Mutating a nanobody against a bacterial BrnT family toxin

The target was a bacterial BrnT family toxin: MYDWDDAKREWTLETRGLDFADMDRFDWESALVANDGRADYGEVRFVAIGLLDGETCVVCYTHRGAGIRIISLRKASRKERNLYHGT

The starting nanobody, numbered sequentially along its chain: QVQLQESGGGLVQAGGSLRLSCAASERSSRIKAVGWFRQAPGREREFLAQIGLVLGATYYAESVKDRTTISRDNAKNTVYLEMNNLNADDTGIYFCAAGRSVIGIAAEYYDYWGQGTQVTVSS

Here is the predicted structure of the unmutated complex.
């Protein structure tokens, strides 16, 4: 189960061409996941590098109950793609 | 098939610490996460902590995060759970489990389970 802020979803779609709603097609089994050390909001956040429809993407998320809340979604940088494909 | 074996359980004094081990019988590229759960008598199985096996991402249940550490020794193919300041409510059977991704913390996301190890906290 995915959750998100509706305004952030719309902004991401308009500015990046990526839709949080497509995350049910994200390949979590092959994804690389680390704790997100940049966020300090009293909640634990994660960064995942993985494939969404063949595109290497980076999603920031947190756990909400048994599901997850999508915080941001973007295409991976060159360094991130190299890390993903090199491991 | 991957088999998981917990060890390190037993009788522990209140206020003490535990260190449990979860040894895997083999490495598998499909196993991406190990989690620890526990089950007290008459209660449902409770998630405690998870560690990702590729990059080491960790997540802890809120109720235990301040006194719990999950870690991995890659050379020994073993995951550890350490918990401090134990009390009677920590008594139960502790299970390790392995799953194919780090996204889920619910028991349904774990494909392989150990048999469990009893931890009993006494005063």
């Amino acid at each position: 189960m995915y959750d998100w802020d509706d305004a952030k979803r719309e902004w991401t779609l308009e500015t990046r061409g990526l839709d949080f709603a497509d995350m049910d097609r994200f390949d979590w089994e092959s994804a690389l996941v680390a704790n997100d050390g940049r966020a300090d909001y009293g909640e634990v956040r994660f960064v995942a590098i993985g494939l969404l429809d063949g595109e290497t993407c980076v999603v920031c998320y947190t756990h909400r109950g048994a599901g997850i809340r999508i915080i941001s979604l973007r295409k991976a940088s060159r360094k991130e793609r190299n890390l993903y494909h090199g491991t | 098939q991957v088999q998981l074996q917990e060890s390190g359980g037993g009788l522990v004094q209140a206020g003490g610490s535990l260190r449990l081990s979860c040894a895997a019988s083999e490495r598998s590229s499909r196993i991406k996460a190990v989690g620890w759960f526990r089950q007290a008598p008459g209660r449902e199985r409770e998630f405690l902590a998870q560690i990702g096996l590729v990059l080491g991402a960790t997540y802890y249940a809120e109720s235990v995060k301040d006194r719990t550490t999950i870690s991995r020794d890659n050379a020994k193919n073993t995951v550890y759970l350490e918990m401090n300041n134990l009390n009677a409510d920590d008594t139960g059977i502790y299970f390790c489990a392995a799953g194919r991704s780090v996204i889920g913390i619910a028991a349904e996301y774990y494909d392989y389970w150990g048999q469990g190890t009893q931890v009993t906290v006494s005063s």

All structures and outcomes here were computed, and none was confirmed by experiment.

Round 1. Thr58 to Tyr, in the nanobody's CDR2, gave a predicted gain over the starting design. Threonine had hydrogen bonded to Asn35, on a target strand, through both a backbone bond and a further polar contact. Tyrosine kept the backbone bond and replaced the other with packing against Asn35. A flat ring can lie along an amide side chain, and that broader contact may have been worth more than the lost bond. Tyr58 was carried forward.

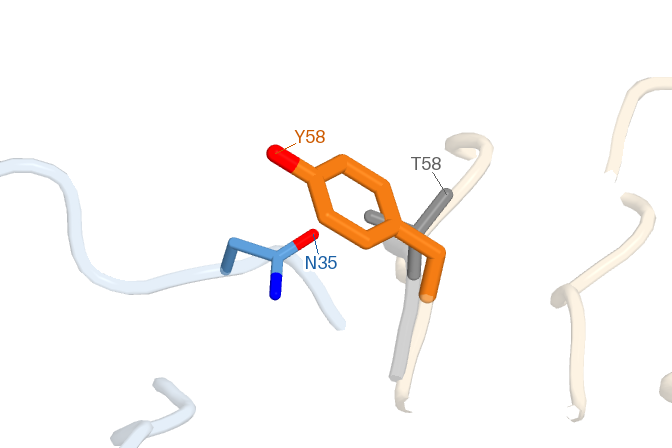
Thr58 to Tyr beside target Asn35, with the old side chain in gray, the new one in orange and the target in blue. Only one of the repeated predictions is pictured each time, with dashes for its possible hydrogen bonds; the text goes by what most predictions agree on, which may be fewer bonds.

Round 2. Tyr58 to Ser was predicted to be damaging relative to the best design so far. Serine preserved the backbone hydrogen bond with target Asn35 but no longer packed against it. This suggested that the ring had mattered and that a hydroxyl on a short side chain could not stand in for it. Tyr58 stayed.

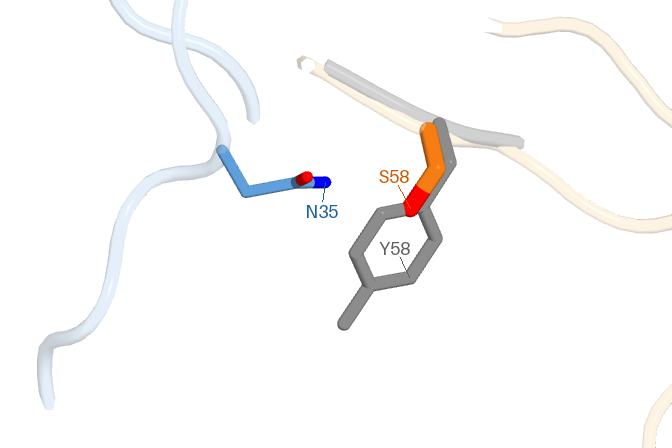
Tyr58 to Ser beside target Asn35.

Round 3. Tyr58 to Leu together with Arg100 to Ser, in CDR3, produced a large predicted loss. The complex could not be modelled reliably, so the new contacts were unknown. The pair removed both the ring beside target Asn35 and an arginine that had packed against and formed a salt bridge with Glu29, on a target helix. Either change could have been responsible, and neither was kept.

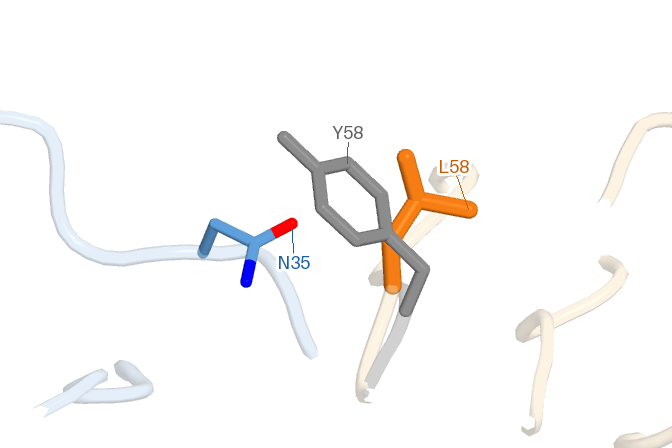
Tyr58 to Leu beside target Asn35.

Round 4. Tyr59 to Trp, in CDR2, brought a predicted loss. Like tyrosine, tryptophan packed against target Val44, Phe46 and His63, and the nanobody's Ser101 even picked up a contact with target Glu29. The contacts did not explain the loss, though the larger ring system may have fitted this patch less comfortably. Tyr59 was retained.

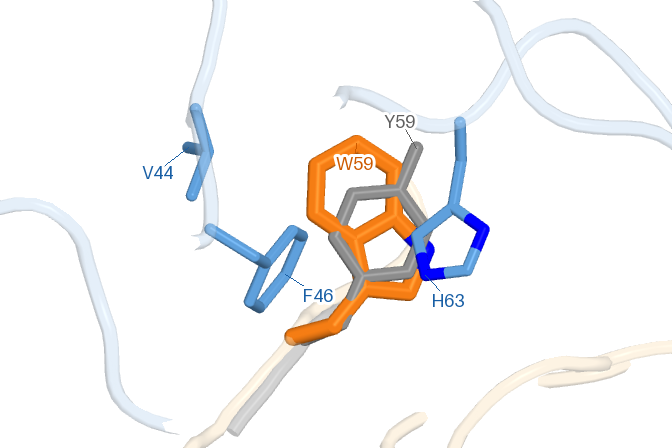
Tyr59 to Trp with target Val44, Phe46 and His63.

Round 5. Val102 to Phe, in CDR3, was predicted to be advantageous. Valine had packed only against target Val33. Phenylalanine kept that contact, reached target Phe46 and gained a backbone hydrogen bond with target Tyr61. All of these lie on strands, and the ring probably covered a hydrophobic surface that valine was too short to span. Phe102 joined the best design so far.

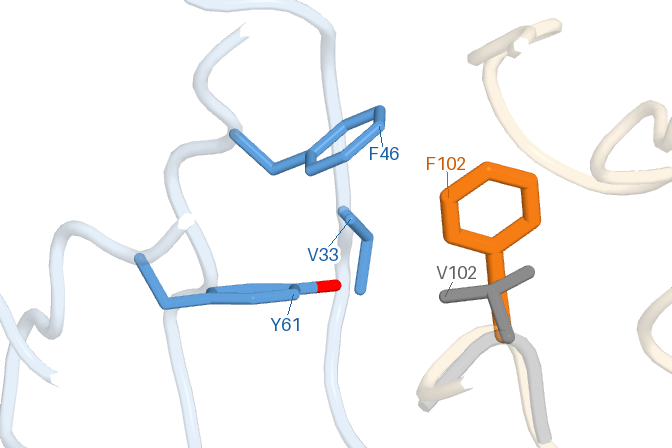
Val102 to Phe with target Val33, Phe46 and Tyr61.

Round 6. Phe102 to Ser resulted in a predicted loss. Serine only grazed target Val33, Tyr61 and His63, giving up the packing on Val33 and Phe46 and the backbone bond with Tyr61. A small polar side chain seemed poorly suited to this greasy surface, and Phe102 stayed.

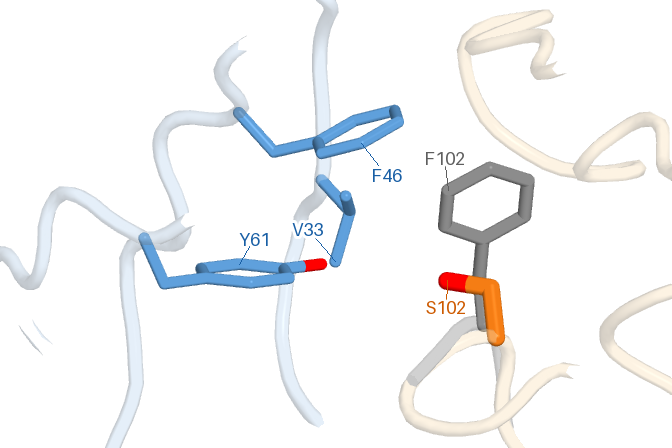
Phe102 to Ser with target Val33, Phe46 and Tyr61.

Round 7. Tyr59 to Trp, now made alongside Phe102, was predicted to be severely damaging. Tryptophan again touched the same target residues as tyrosine, Val44, Phe46 and His63, so the contacts offered no explanation. Since the nanobody's Phe102 also leaned on target Phe46, crowding there might have made the loss larger than in round 4. The mutation was dropped.

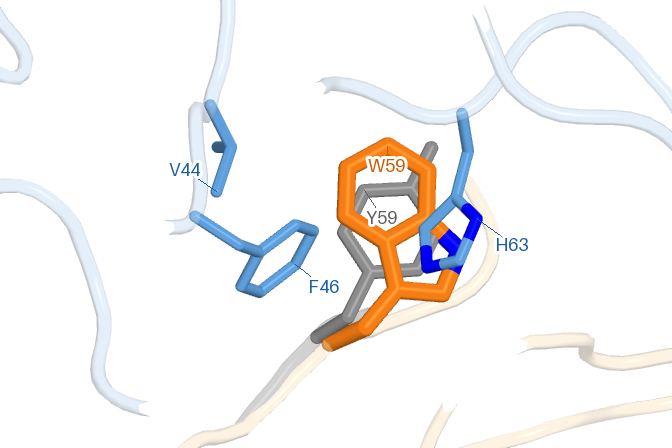
Tyr59 to Trp with target Val44, Phe46 and His63.

Round 8. Ser101 to Ala, in CDR3, yielded a predicted gain. In the best design so far, serine packed against Trp28 and Glu29 of the target helix, and alanine did the same. The unchanged contacts left the cause open. Serine had made no hydrogen bond to the target, so one possibility was that a methyl group was easier to bury there than a hydroxyl. Ala101 was carried forward.

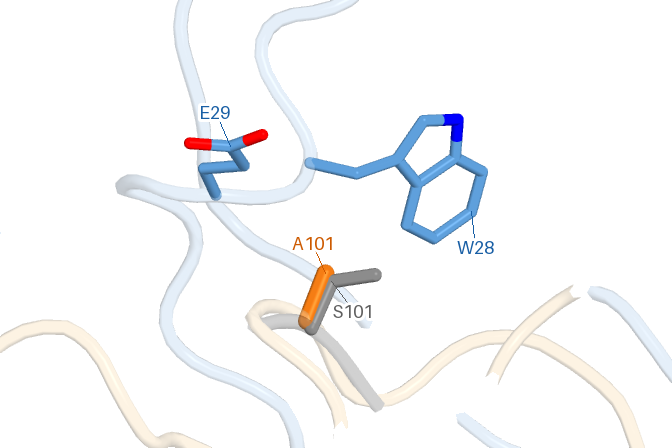
Ser101 to Ala with target Trp28 and Glu29.

Round 9. Gly99 to Ala, in CDR3, was predicted to be tolerated, with essentially no change. Neither residue made a lasting contact with the target, and the loop apparently had room for the extra methyl group. Gly99 was left in place.

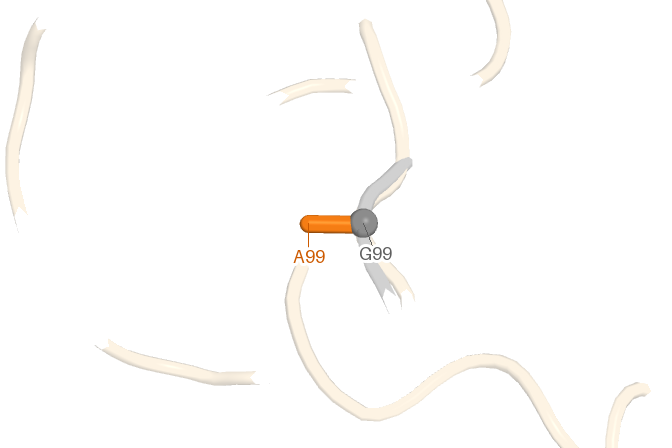
Gly99 to Ala, with no target residue near enough to be drawn.

Round 10. Glu108 to Lys and Tyr109 to Phe, both in CDR3, together gave a predicted gain. Glutamate had brushed target Met1, whereas lysine brushed Ala66 in a target loop and formed no salt bridge. Phenylalanine packed against Met1 as tyrosine had. The charge reversal might have suited a target rich in acidic residues, or the plainer ring might have suited methionine, but the contacts settled nothing and neither mutation was tested alone. Both were carried forward.

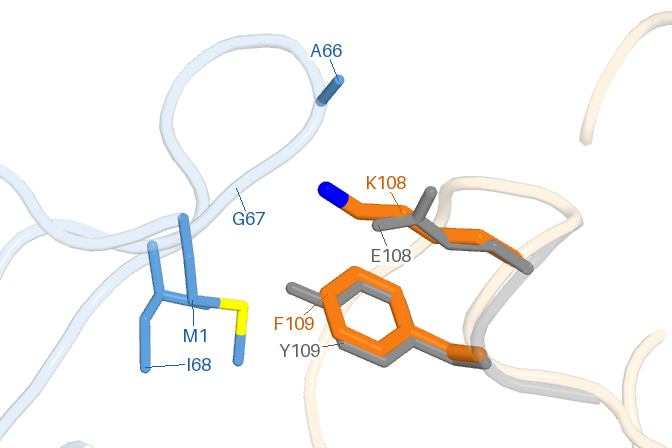
Glu108 to Lys and Tyr109 to Phe with target Met1, Ala66, Gly67 and Ile68.

Round 11. Tyr58 to Trp made no appreciable predicted difference. Tryptophan kept the backbone bond and the packing with target Asn35 and added another hydrogen bond to it. As in round 1, packing seemed to count for more at this position than an extra polar contact, and either aromatic residue could supply it. Tyr58 remained.

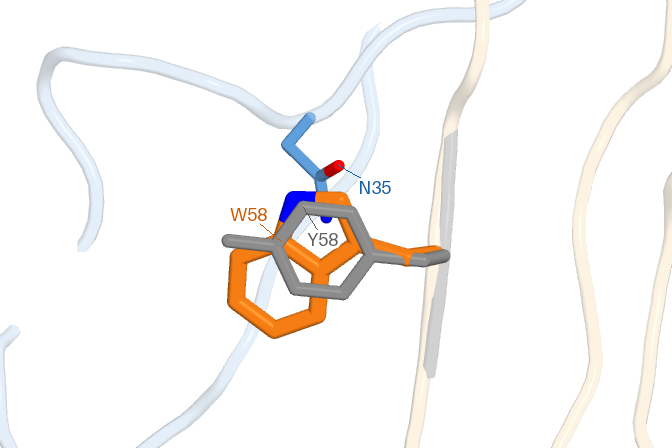
Tyr58 to Trp beside target Asn35.

Round 12. Ile103 to Pro, in CDR3, led to a large predicted loss. Isoleucine had packed against both Trp28 on the target helix and Ile68 on a target strand. Proline held on to Trp28 and gained a backbone hydrogen bond with target His63, but it lost Ile68, and the nanobody's Gln50 lost its own hydrogen bond to His63. The short, rigid ring probably underfilled the site and also shifted the loop. Ile103 was kept.

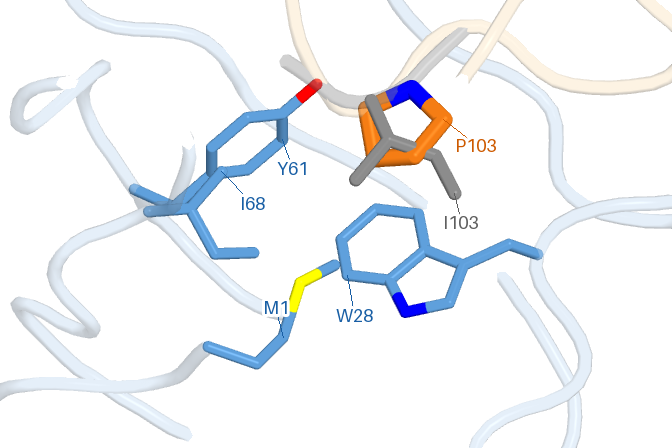
Ile103 to Pro with target Met1, Trp28, Tyr61 and Ile68.

Round 13. Tyr59 to Phe was predicted to be neutral. Phenylalanine packed against target Val44, Phe46 and His63 just as tyrosine had. Taken with the tryptophan rounds, this suggested that the patch suited a six-membered ring and had little use for the hydroxyl. The best design so far kept Tyr59.

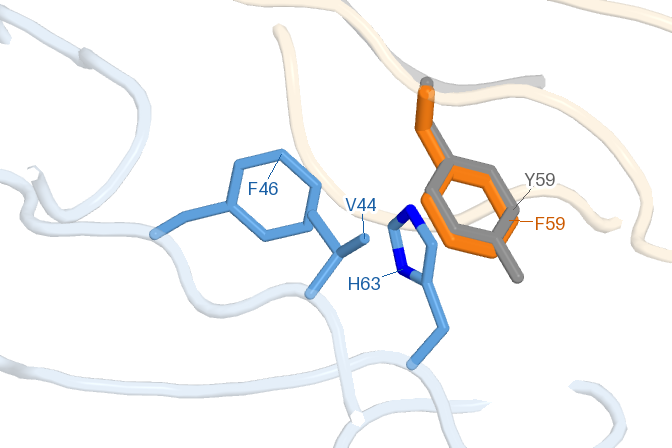
Tyr59 to Phe with target Val44, Phe46 and His63.

Round 14. Ile105 to Val, in CDR3, left the prediction about where it was. Both branched side chains packed against target His63, so the extra carbon of isoleucine appeared to add little. Ile105 stayed.

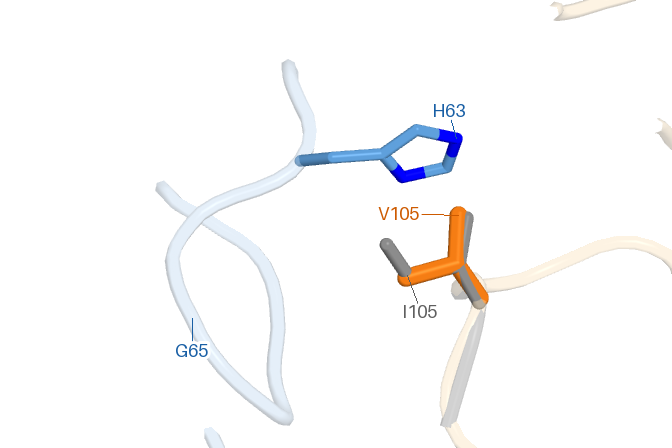
Ile105 to Val with target His63 and Gly65.

Round 15. Lys32 to Glu in CDR1, combined with Leu55 to Phe in CDR2, was predicted to be highly damaging. No trustworthy binding arrangement emerged. Lysine had hydrogen bonded to the backbone of target Glu29, and leucine had packed against target Leu32 and Val33. Glutamate could not donate such a bond and would bring negative charge near an acidic residue, while phenylalanine might have been too bulky against the strand. Their effects could not be separated, and both were discarded.

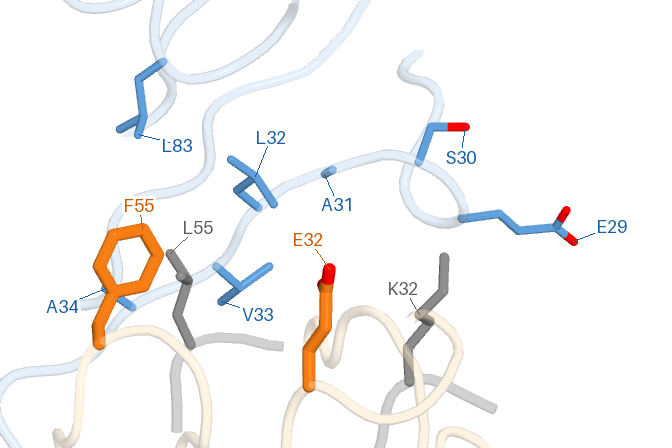
Lys32 to Glu and Leu55 to Phe with target Glu29 through Ala34 and Leu83.

Round 16. Ile103 to Trp caused a large predicted loss. Tryptophan still packed against target Trp28 and Ile68 and added a backbone hydrogen bond with target His63. Elsewhere, however, the nanobody's Phe102 lost its backbone bond with target Tyr61, and its Ala106 came away from target Ala66. The bulky side chain seemed to fit only by displacing the rest of CDR3. Ile103 was retained.

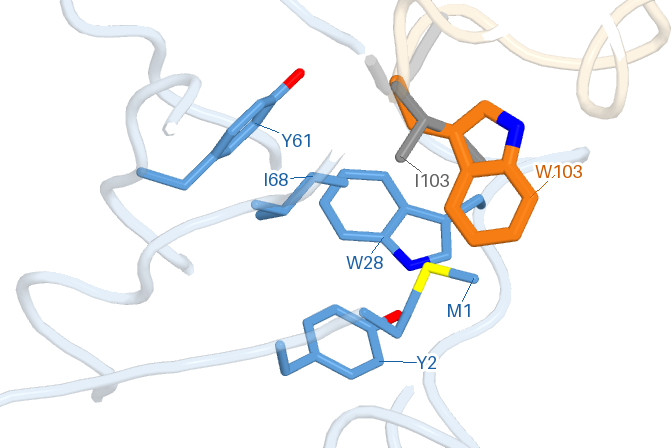
Ile103 to Trp with target Met1, Tyr2, Trp28, Tyr61 and Ile68.

Round 17. Ile103 to Thr was predicted to be damaging. Threonine stayed against target Trp28 but no longer reached target Ile68. It branches like isoleucine but is shorter and polar. Together with proline and tryptophan, it pointed to a site that needed a hydrophobic side chain long enough to bridge both partners without disturbing the loop. Ile103 stayed.

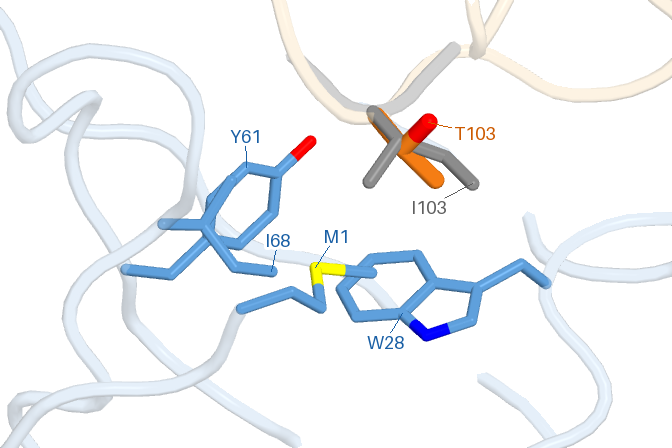
Ile103 to Thr with target Met1, Trp28, Tyr61 and Ile68.

Round 18. Phe102 to Val, a return to the starting residue, gave a predicted loss. Valine kept target Val33 but lost the packing on Phe46 and the backbone bond with Tyr61. The nanobody's Gln50 also lost its hydrogen bond to target His63, and its Ile103 slipped off target Ile68. The ring therefore appeared to help seat its neighbors as well. Phe102 was kept.

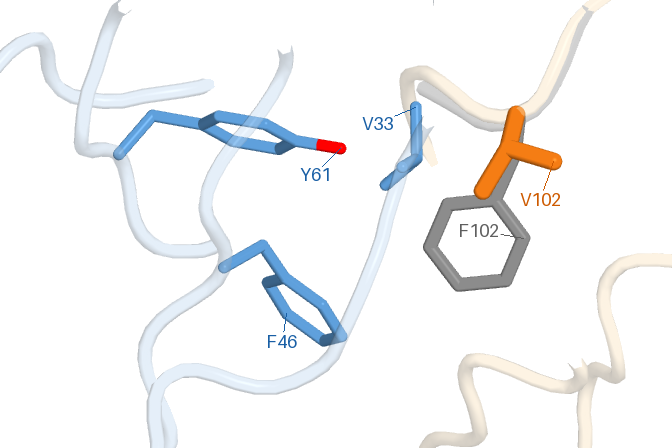
Phe102 to Val with target Val33, Phe46 and Tyr61.

The best design overall came from round 10 and carried Thr58 to Tyr, Ser101 to Ala, Val102 to Phe, Glu108 to Lys and Tyr109 to Phe. It showed a large predicted gain over the start, and its interface was modelled with confidence.

Its sequence was: QVQLQESGGGLVQAGGSLRLSCAASERSSRIKAVGWFRQAPGREREFLAQIGLVLGAYYYAESVKDRTTISRDNAKNTVYLEMNNLNADDTGIYFCAAGRAFIGIAAKFYDYWGQGTQVTVSS

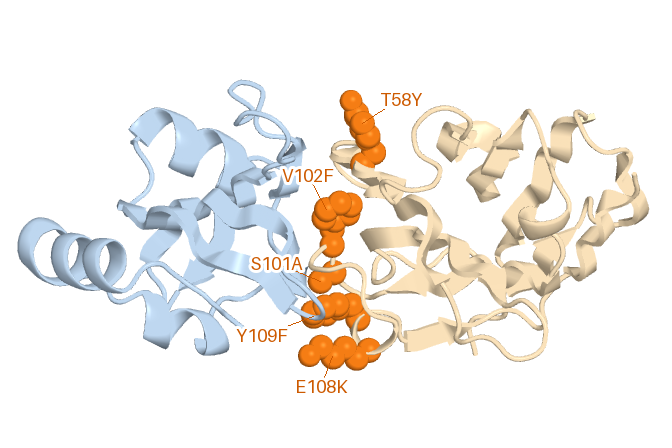
The final complex, with the target in pale blue, the nanobody in pale orange and the side chains that differ from the start as orange spheres.

The predictions favored a binder that covered the target's strands and adjoining helix with closely sized, mostly nonpolar side chains. In CDR3, they favored phenylalanine at 102 across target Val33 and Phe46, isoleucine at 103 between target Trp28 and Ile68, and alanine at 101 against the helix. In CDR2, they favored tyrosine or tryptophan at 58 against target Asn35, and tyrosine or phenylalanine at 59 against target Val44, Phe46 and His63. Lys108 and Phe109 were favored as a pair, while the nanobody accepted alanine at 99 and valine at 105.

The predictions argued against small residues at binder positions 58 and 102, tryptophan at 59, and proline, threonine or tryptophan at 103. They also supported leaving the nanobody's Lys32 and Arg100 at target Glu29 and its Leu55 on the neighboring strand, although these were only ever changed in double mutations. Throughout, a new hydrogen bond was less dependable than a side chain that filled its site and left the surrounding contacts intact.